The binder, a nanobody, covered a patch of strands and adjoining loops on the mRNA interferase MazF from Actinomycetota. All structures and binding effects described here came from computational prediction, not from experiment.

Target sequence: MTIVRPWQVWWADLDPTEGREQAGRRPVLVVSSAFHLRLTGEALVSVLPVTTRERPGWLHRIPVQPANRPTGFVITEQVRTIARSRLQGQRPAWVLADDEVSAVRTVLRQMIDV

Starting nanobody: EVQLLESGGGEVQPGGSLRLSCAASGFTLSEYPSHWYRQAPGKQREWVSTIRTTGASNYAESVKGRFTISRDNAKNTLYLQMSSLRAEDTAVYYCARSEDDSFELFVWGQGTLVTVKP

Modelled complex:
């Protein structure tokens, strides 16, 4: 079983939601701290969705560039906590670079009043 | 109806050049990141290049310095200028647009074949 770590991007299966149903695989960025992961025994993971849709002028949507994949955009305003079992695969899809981590941290502090 | 239509594929000798076109209809191309992917026989479809709504572009390492993605907003058309072509560039090339709020849901064209003869 692969250990979940902060700043990894995993594919996740999401249940249908009311109204405009979404199903299937979606990339999510792990933003749980090591402390949160330890505390919950890795049963719960706090994540931000990643999209390939760019919205010009939305500076809080942080670009990330995985190797050999299109540019993604981290949706920093939509943090969710989900069950670890919703993360798919045995390995993360990729891990953010240090400059990308810094950019996400900066903006995420503005979304969460801490 | 949202559609993408590739053209410009063909046979070319190693070291040659070719320009692929992708005509978009049913949406404004510049409002979405646009992509080129390719699929060689017996291989998985792989990302080649992206142009963002800002005009910024990124490339797979295997094509950097040889391929250029561009967009003509007046013609609603995406291009891929390929230079210094090699045998390993032989593939069906697809253009794609991102869907809203999904990383892997793309609108795809039908593809255009590029063959680089040894």

At the start, CDR1 and CDR2 met the target loop spanning Thr52 to Pro56. CDR3 touched the same loop and reached the target's strand residues Trp11, Pro27 and Val50, while the binder's framework residues Tyr37 and Trp47 rested on a second loop, around target Pro70. All mutations were in the binder, and the starting nanobody was the first working design.

## Design 1: position 52

With threonine in place of Arg52, computed binding went down sharply. This CDR2 arginine had lain against target Glu54 and formed a salt bridge with it. Threonine may be too short to cover that surface, but the variant had no reliable pose to inspect.

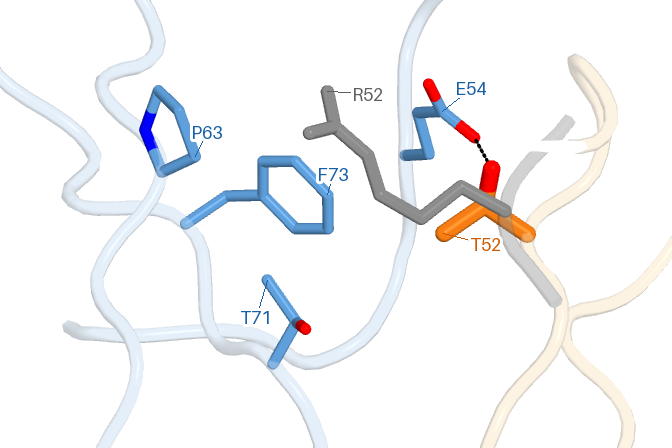
Threonine (new, orange) in place of Arg52 (old, gray), with target Glu54, Pro63, Thr71 and Phe73 (blue). These views use one predicted model apiece and draw its polar contacts as dashes; a bond that most other predictions lack is treated as absent in the text.

## Design 2: positions 103 and 104

Asparagine in place of Phe103, together with valine in place of Glu104, was strongly disfavored by the calculation. In CDR3, Phe103 had covered target Pro27 and Val50, and Glu104 had touched target Trp11. The variant could not be placed with confidence. Lost nonpolar packing is a plausible cause, though the two mutations' effects were not separated.

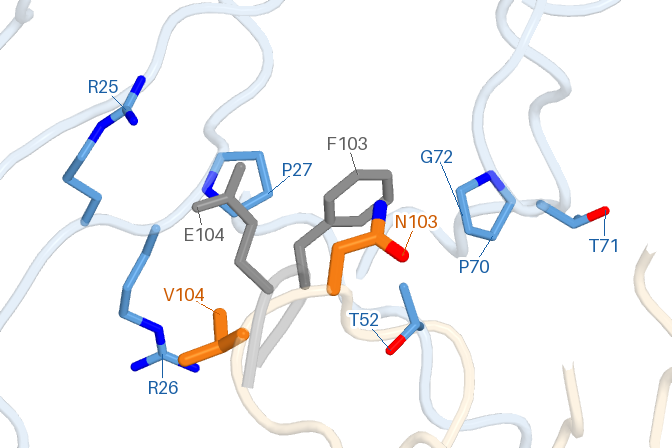
Asparagine in place of Phe103 and valine in place of Glu104, laid onto the earlier pose near target Arg25, Pro27 and Thr52.

## Design 3: position 52

Tyrosine in place of Arg52 was predicted to weaken binding greatly. It removed the charge that had paired with target Glu54, and no dependable pose emerged. Bulk alone apparently did not suffice, perhaps because a rigid ring cannot follow the path of a flexible side chain.

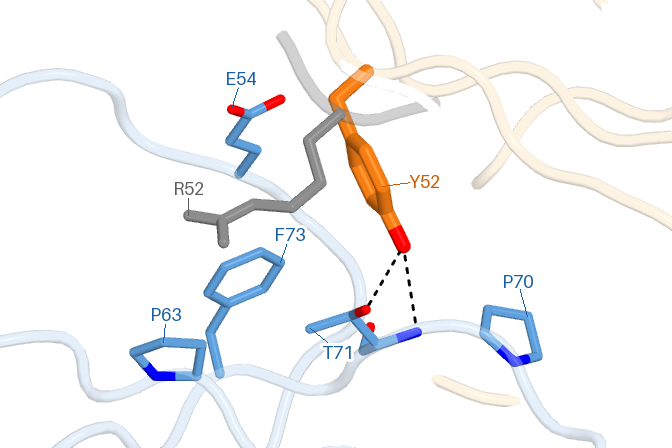
Tyrosine in place of Arg52, with target Glu54, Pro63, Thr71 and Phe73.

## Design 4: position 100

Arginine in place of Asp100 sent computed binding far down. The CDR3 aspartate had formed a salt bridge with target Arg53, so the mutation probably set two bulky, positive side chains against each other. The pose was too uncertain to confirm this.

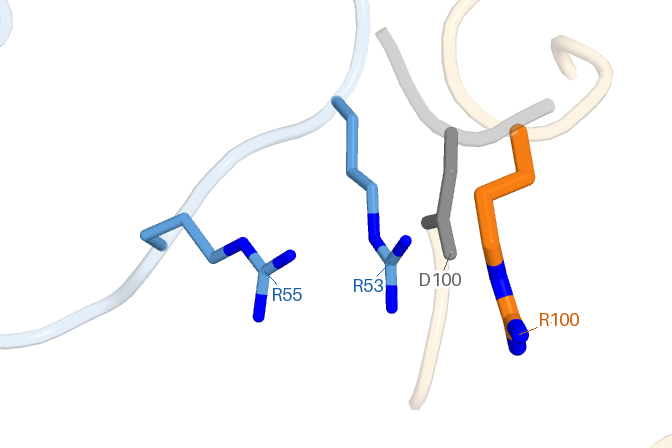
Arginine in place of Asp100, with target Arg53 and Arg55.

## Design 5: position 53

Isoleucine in place of Thr53 was predicted to strengthen binding and entered the working design. It gave up threonine's side-chain hydrogen bond to target Glu54 but kept the backbone one, along with the packing on target Glu54 and Pro56. A larger nonpolar group probably suited the proline ring better.

Elsewhere, binder Thr54 reached target Pro56, and binder Glu104 gained a salt bridge with target Arg25. Binder Tyr32 left target Arg53, and binder Ser98 lost most of its contact with target Thr52.

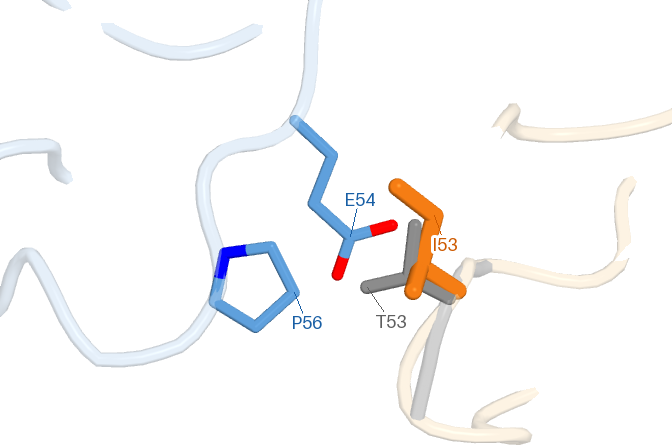
Isoleucine in place of Thr53, with target Glu54 and Pro56.

## Design 6: position 98

With asparagine in place of Ser98, computed binding went up, and the mutation was kept. Serine had only grazed target Thr52 in the working design, whereas asparagine sat against it. The longer side chain seemed to close a small gap beside CDR3.

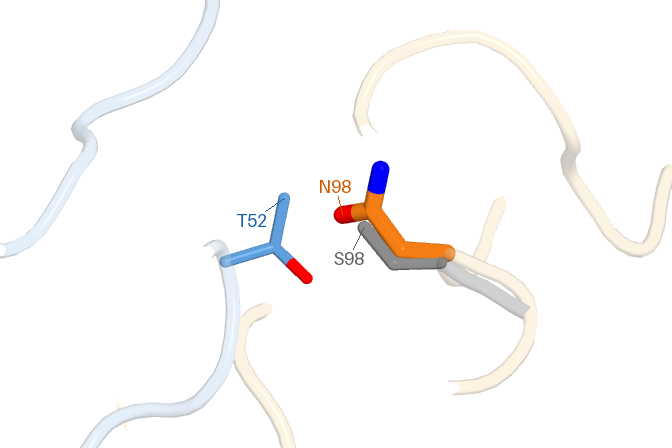
Asparagine in place of Ser98, with target Thr52.

## Design 7: positions 33 and 98

Alanine in place of Pro33 and serine in place of Asn98 were heavily disfavored by the calculation. Alanine lost the CDR1 proline's packing on target Glu54, and serine hardly reached target Thr52. The binder shifted, separating its Arg52 from target Pro63 and breaking the salt bridge from its Asp101 to target Arg26. Undoing the previous gain probably contributed, leaving alanine's share unknown.

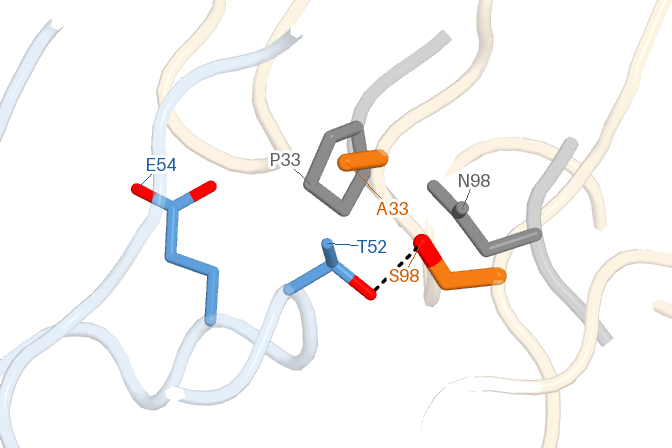
Alanine in place of Pro33 and serine in place of Asn98, with target Thr52 and Glu54.

## Design 8: positions 100 and 105

Asparagine in place of Asp100, paired with isoleucine in place of Leu105, was predicted to weaken binding. Position 100 lost its backbone hydrogen bond to target Thr52 and made no lasting contact. Leucine had brushed target Gln22, while isoleucine settled on target Ala23. Binder Tyr37 and Arg52 also left target Pro70 and Pro63, respectively, so the new packing apparently did not offset the losses.

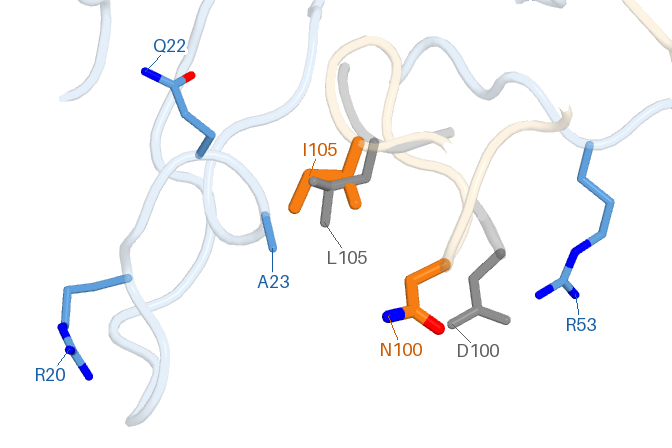
Asparagine in place of Asp100 and isoleucine in place of Leu105, with target Gln22, Ala23 and Arg53.

## Design 9: positions 34 and 56

Isoleucine in place of both Ser34 and Ala56 was favored by the calculation, and the pair joined the working design. Neither position touched the target consistently before or after, so contacts did not explain the gain. One or both may have steadied the binder's own loops.

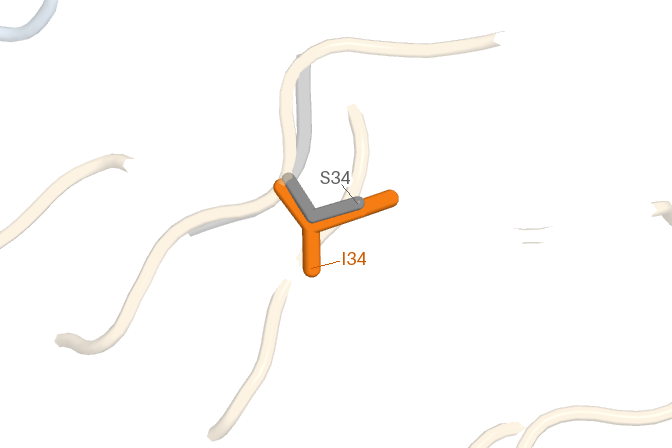
Isoleucine in place of Ser34, with no target residue close enough to draw.

## Design 10: position 57

Alanine in place of Ser57 left computed binding about level and was not kept. Neither residue engaged the target, suggesting that this CDR2 hydroxyl added little.

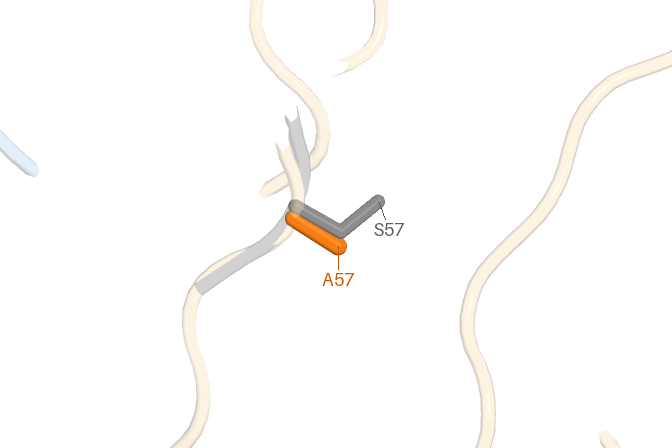
Alanine in place of Ser57, with no target residue nearby.

## Design 11: position 103

With leucine in place of Phe103, computed binding went down. The ring had by now spanned target Trp11, Pro27, Val50, Thr51, Thr52 and Gly72. Leucine picked up target Arg26 but lost Trp11, Val50 and Gly72. Binder Asp101 also loosened on target Thr51 and Thr52, and binder Arg52 left target Pro63. The site appeared to need a ring's breadth as well as its hydrophobicity.

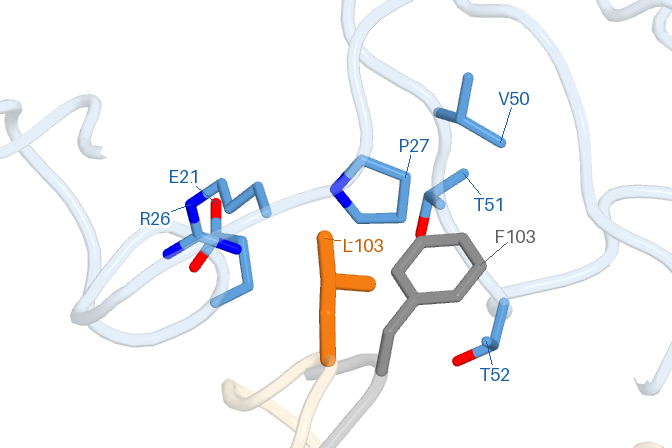
Leucine in place of Phe103, with the old binder laid onto the new pose near target Arg26, Pro27, Val50, Thr51 and Thr52.

## Design 12: positions 57 and 99

Alanine in place of Ser57 plus leucine in place of Glu99 made little difference to computed binding, and the working design stood. Both positions stayed off the interface. Binder Asp101 rearranged its hydrogen bonding with target Thr52 and lost its packing on target Thr51, while binder Arg52 parted from target Pro63, all without evident net cost.

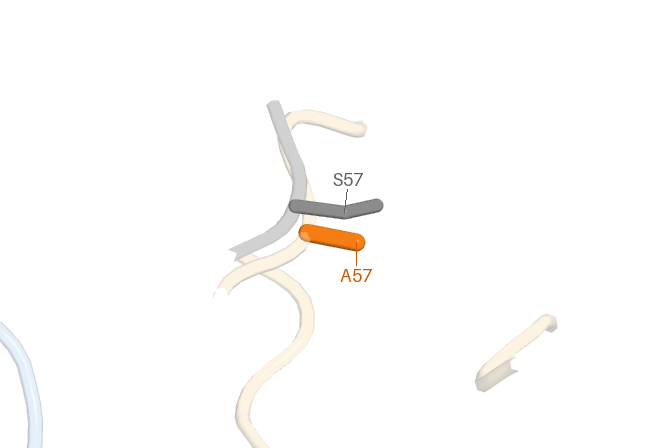
Alanine in place of Ser57, with no target residue within drawing range.

## Design 13: positions 99 and 105

Leucine in place of Glu99 with lysine in place of Leu105 was neither favored nor disfavored by the calculation, and neither was retained. The pair made CDR3 less negative, but at positions without stable target contact. Binder Asp101 merely exchanged a side-chain hydrogen bond to target Thr52 for a backbone one.

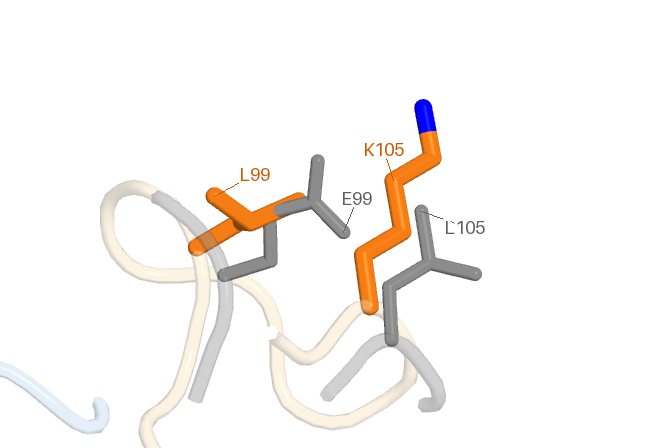
Lysine in place of Leu105 and leucine in place of Glu99, with no target residue nearby.

## Design 14: position 105

With aspartate in place of Leu105, computed binding held roughly steady, and the working design was unchanged. Neither side chain kept contact with the target, which may explain why this position accepted either charge.

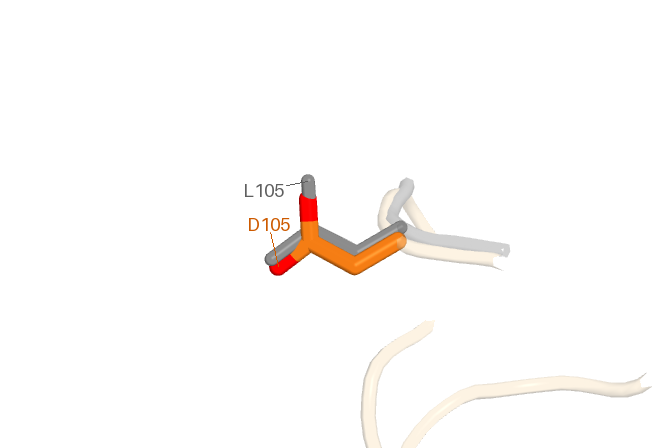
Aspartate in place of Leu105, with no target residue close enough to show.

## Design 15: positions 52 and 54

Leucine in place of Arg52 and lysine in place of Thr54 were predicted to leave binding much as it was, and were not adopted. Leucine lacked the salt bridge and missed target Pro63, yet still lay against target Glu54, Thr71 and Phe73. Lysine stayed on target Pro56 and added a backbone hydrogen bond to target Glu54. Binder Asn58 gained a hydrogen bond to target Gln65, while binder Asp101 lost packing on target Thr51 and Arg53.

The salt bridge was thus dispensable in this setting. Leucine may fit better than threonine or tyrosine, or the lysine and the mutations already kept may have compensated.

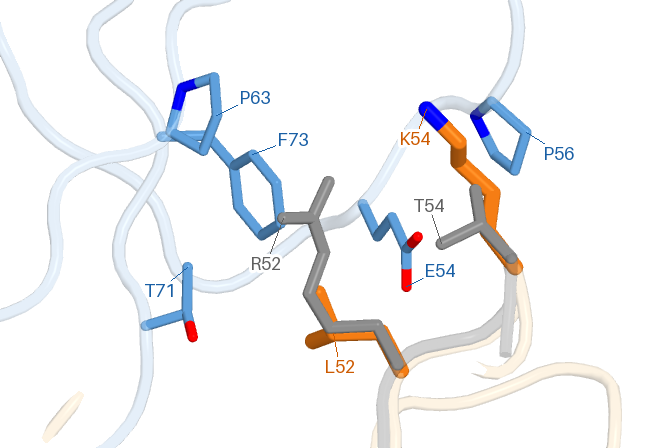
Leucine in place of Arg52 and lysine in place of Thr54, with target Glu54, Pro56, Thr71 and Phe73.

## Design 16: position 99

Leucine in place of Glu99, on its own, scarcely moved computed binding and was set aside. Neither residue held on to the target. Binder Asp101 gained a backbone hydrogen bond to target Thr52, perhaps balancing the packing that it and binder Arg52 lost.

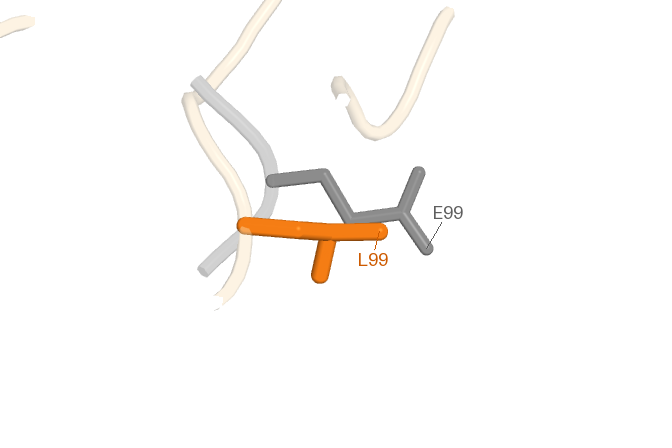
Leucine in place of Glu99, with no target residue in range.

## Design 17: position 100

Proline in place of Asp100 was predicted to weaken binding. Aspartate now only skimmed target Thr52 and Arg53, and proline made no persistent contact. The neighboring binder Asp101, however, lost its hold on target Thr51 and its hydrogen bond to the backbone of target Thr52. Proline's constrained backbone may have pulled that neighbor out of position.

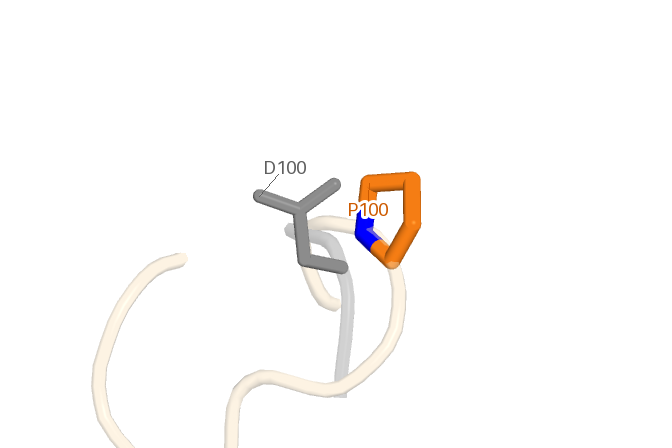
Proline in place of Asp100, with no target residue near enough to draw.

## Design 18: position 53

With asparagine in place of Ile53, computed binding went down steeply. Isoleucine had rested on target Glu54 and Pro56 with its backbone hydrogen-bonded to Glu54, whereas the variant gave no trustworthy pose. Since isoleucine also outdid threonine, this spot probably prefers a nonpolar side chain.

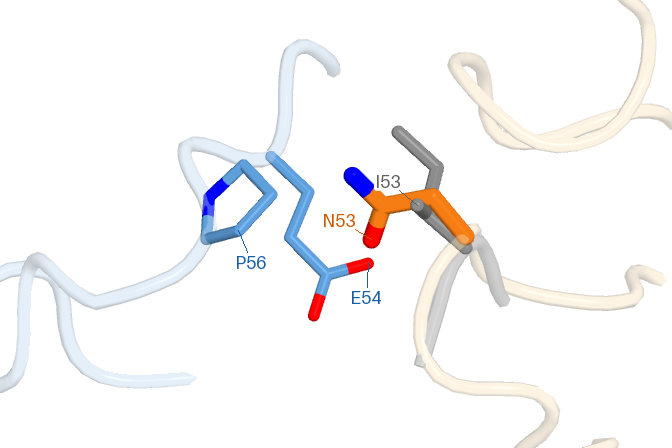
Asparagine in place of Ile53, with target Glu54 and Pro56.

## The resulting binder

Design 9 was the best overall, with computed binding far above that of the start. It carried isoleucine in place of Ser34, Thr53 and Ala56, and asparagine in place of Ser98, and its interface was predicted with confidence.

Final sequence: EVQLLESGGGEVQPGGSLRLSCAASGFTLSEYPIHWYRQAPGKQREWVSTIRITGISNYAESVKGRFTISRDNAKNTLYLQMSSLRAEDTAVYYCARNEDDSFELFVWGQGTLVTVKP

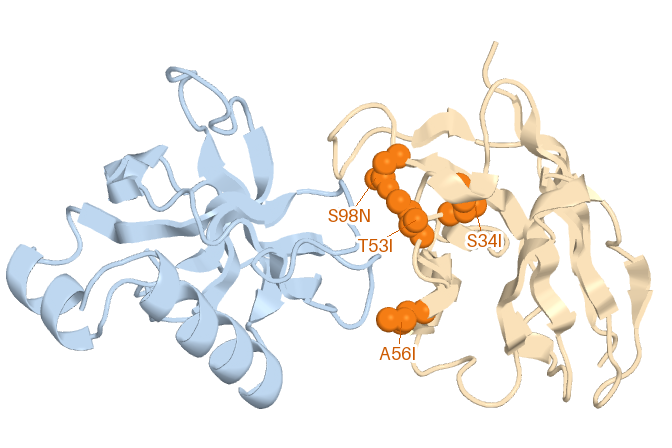
The final complex, with the target pale blue, the binder pale orange and side chains that differ from the start as orange spheres.

## What the predictions favored

In CDR3, the predictions favored a broad aromatic ring at binder position 103, over target Trp11, Pro27 and Val50, and asparagine at 98 to reach target Thr52. Binder Asp101 and Glu104 paired with target Arg26 and Arg25, respectively, although neither was mutated alone.

In CDR2, they favored a branched nonpolar residue at 53 against target Glu54 and Pro56. Binder position 52 did best with a side chain covering target Glu54, Thr71 and Phe73: arginine, or leucine accompanied by lysine at 54. Binder Pro33 also met target Glu54, while His35, Tyr37 and Trp47, never varied, gathered around target Pro70. Away from the interface, isoleucines at binder positions 34 and 56 were favored as a pair, and 57, 99 and 105 tolerated change.

The predictions argued against threonine or tyrosine at binder position 52, asparagine at 53 and a smaller residue at 103. They also favored leaving Asp100 alone: every design that replaced it lost computed binding, even when its own contact with the target was slight.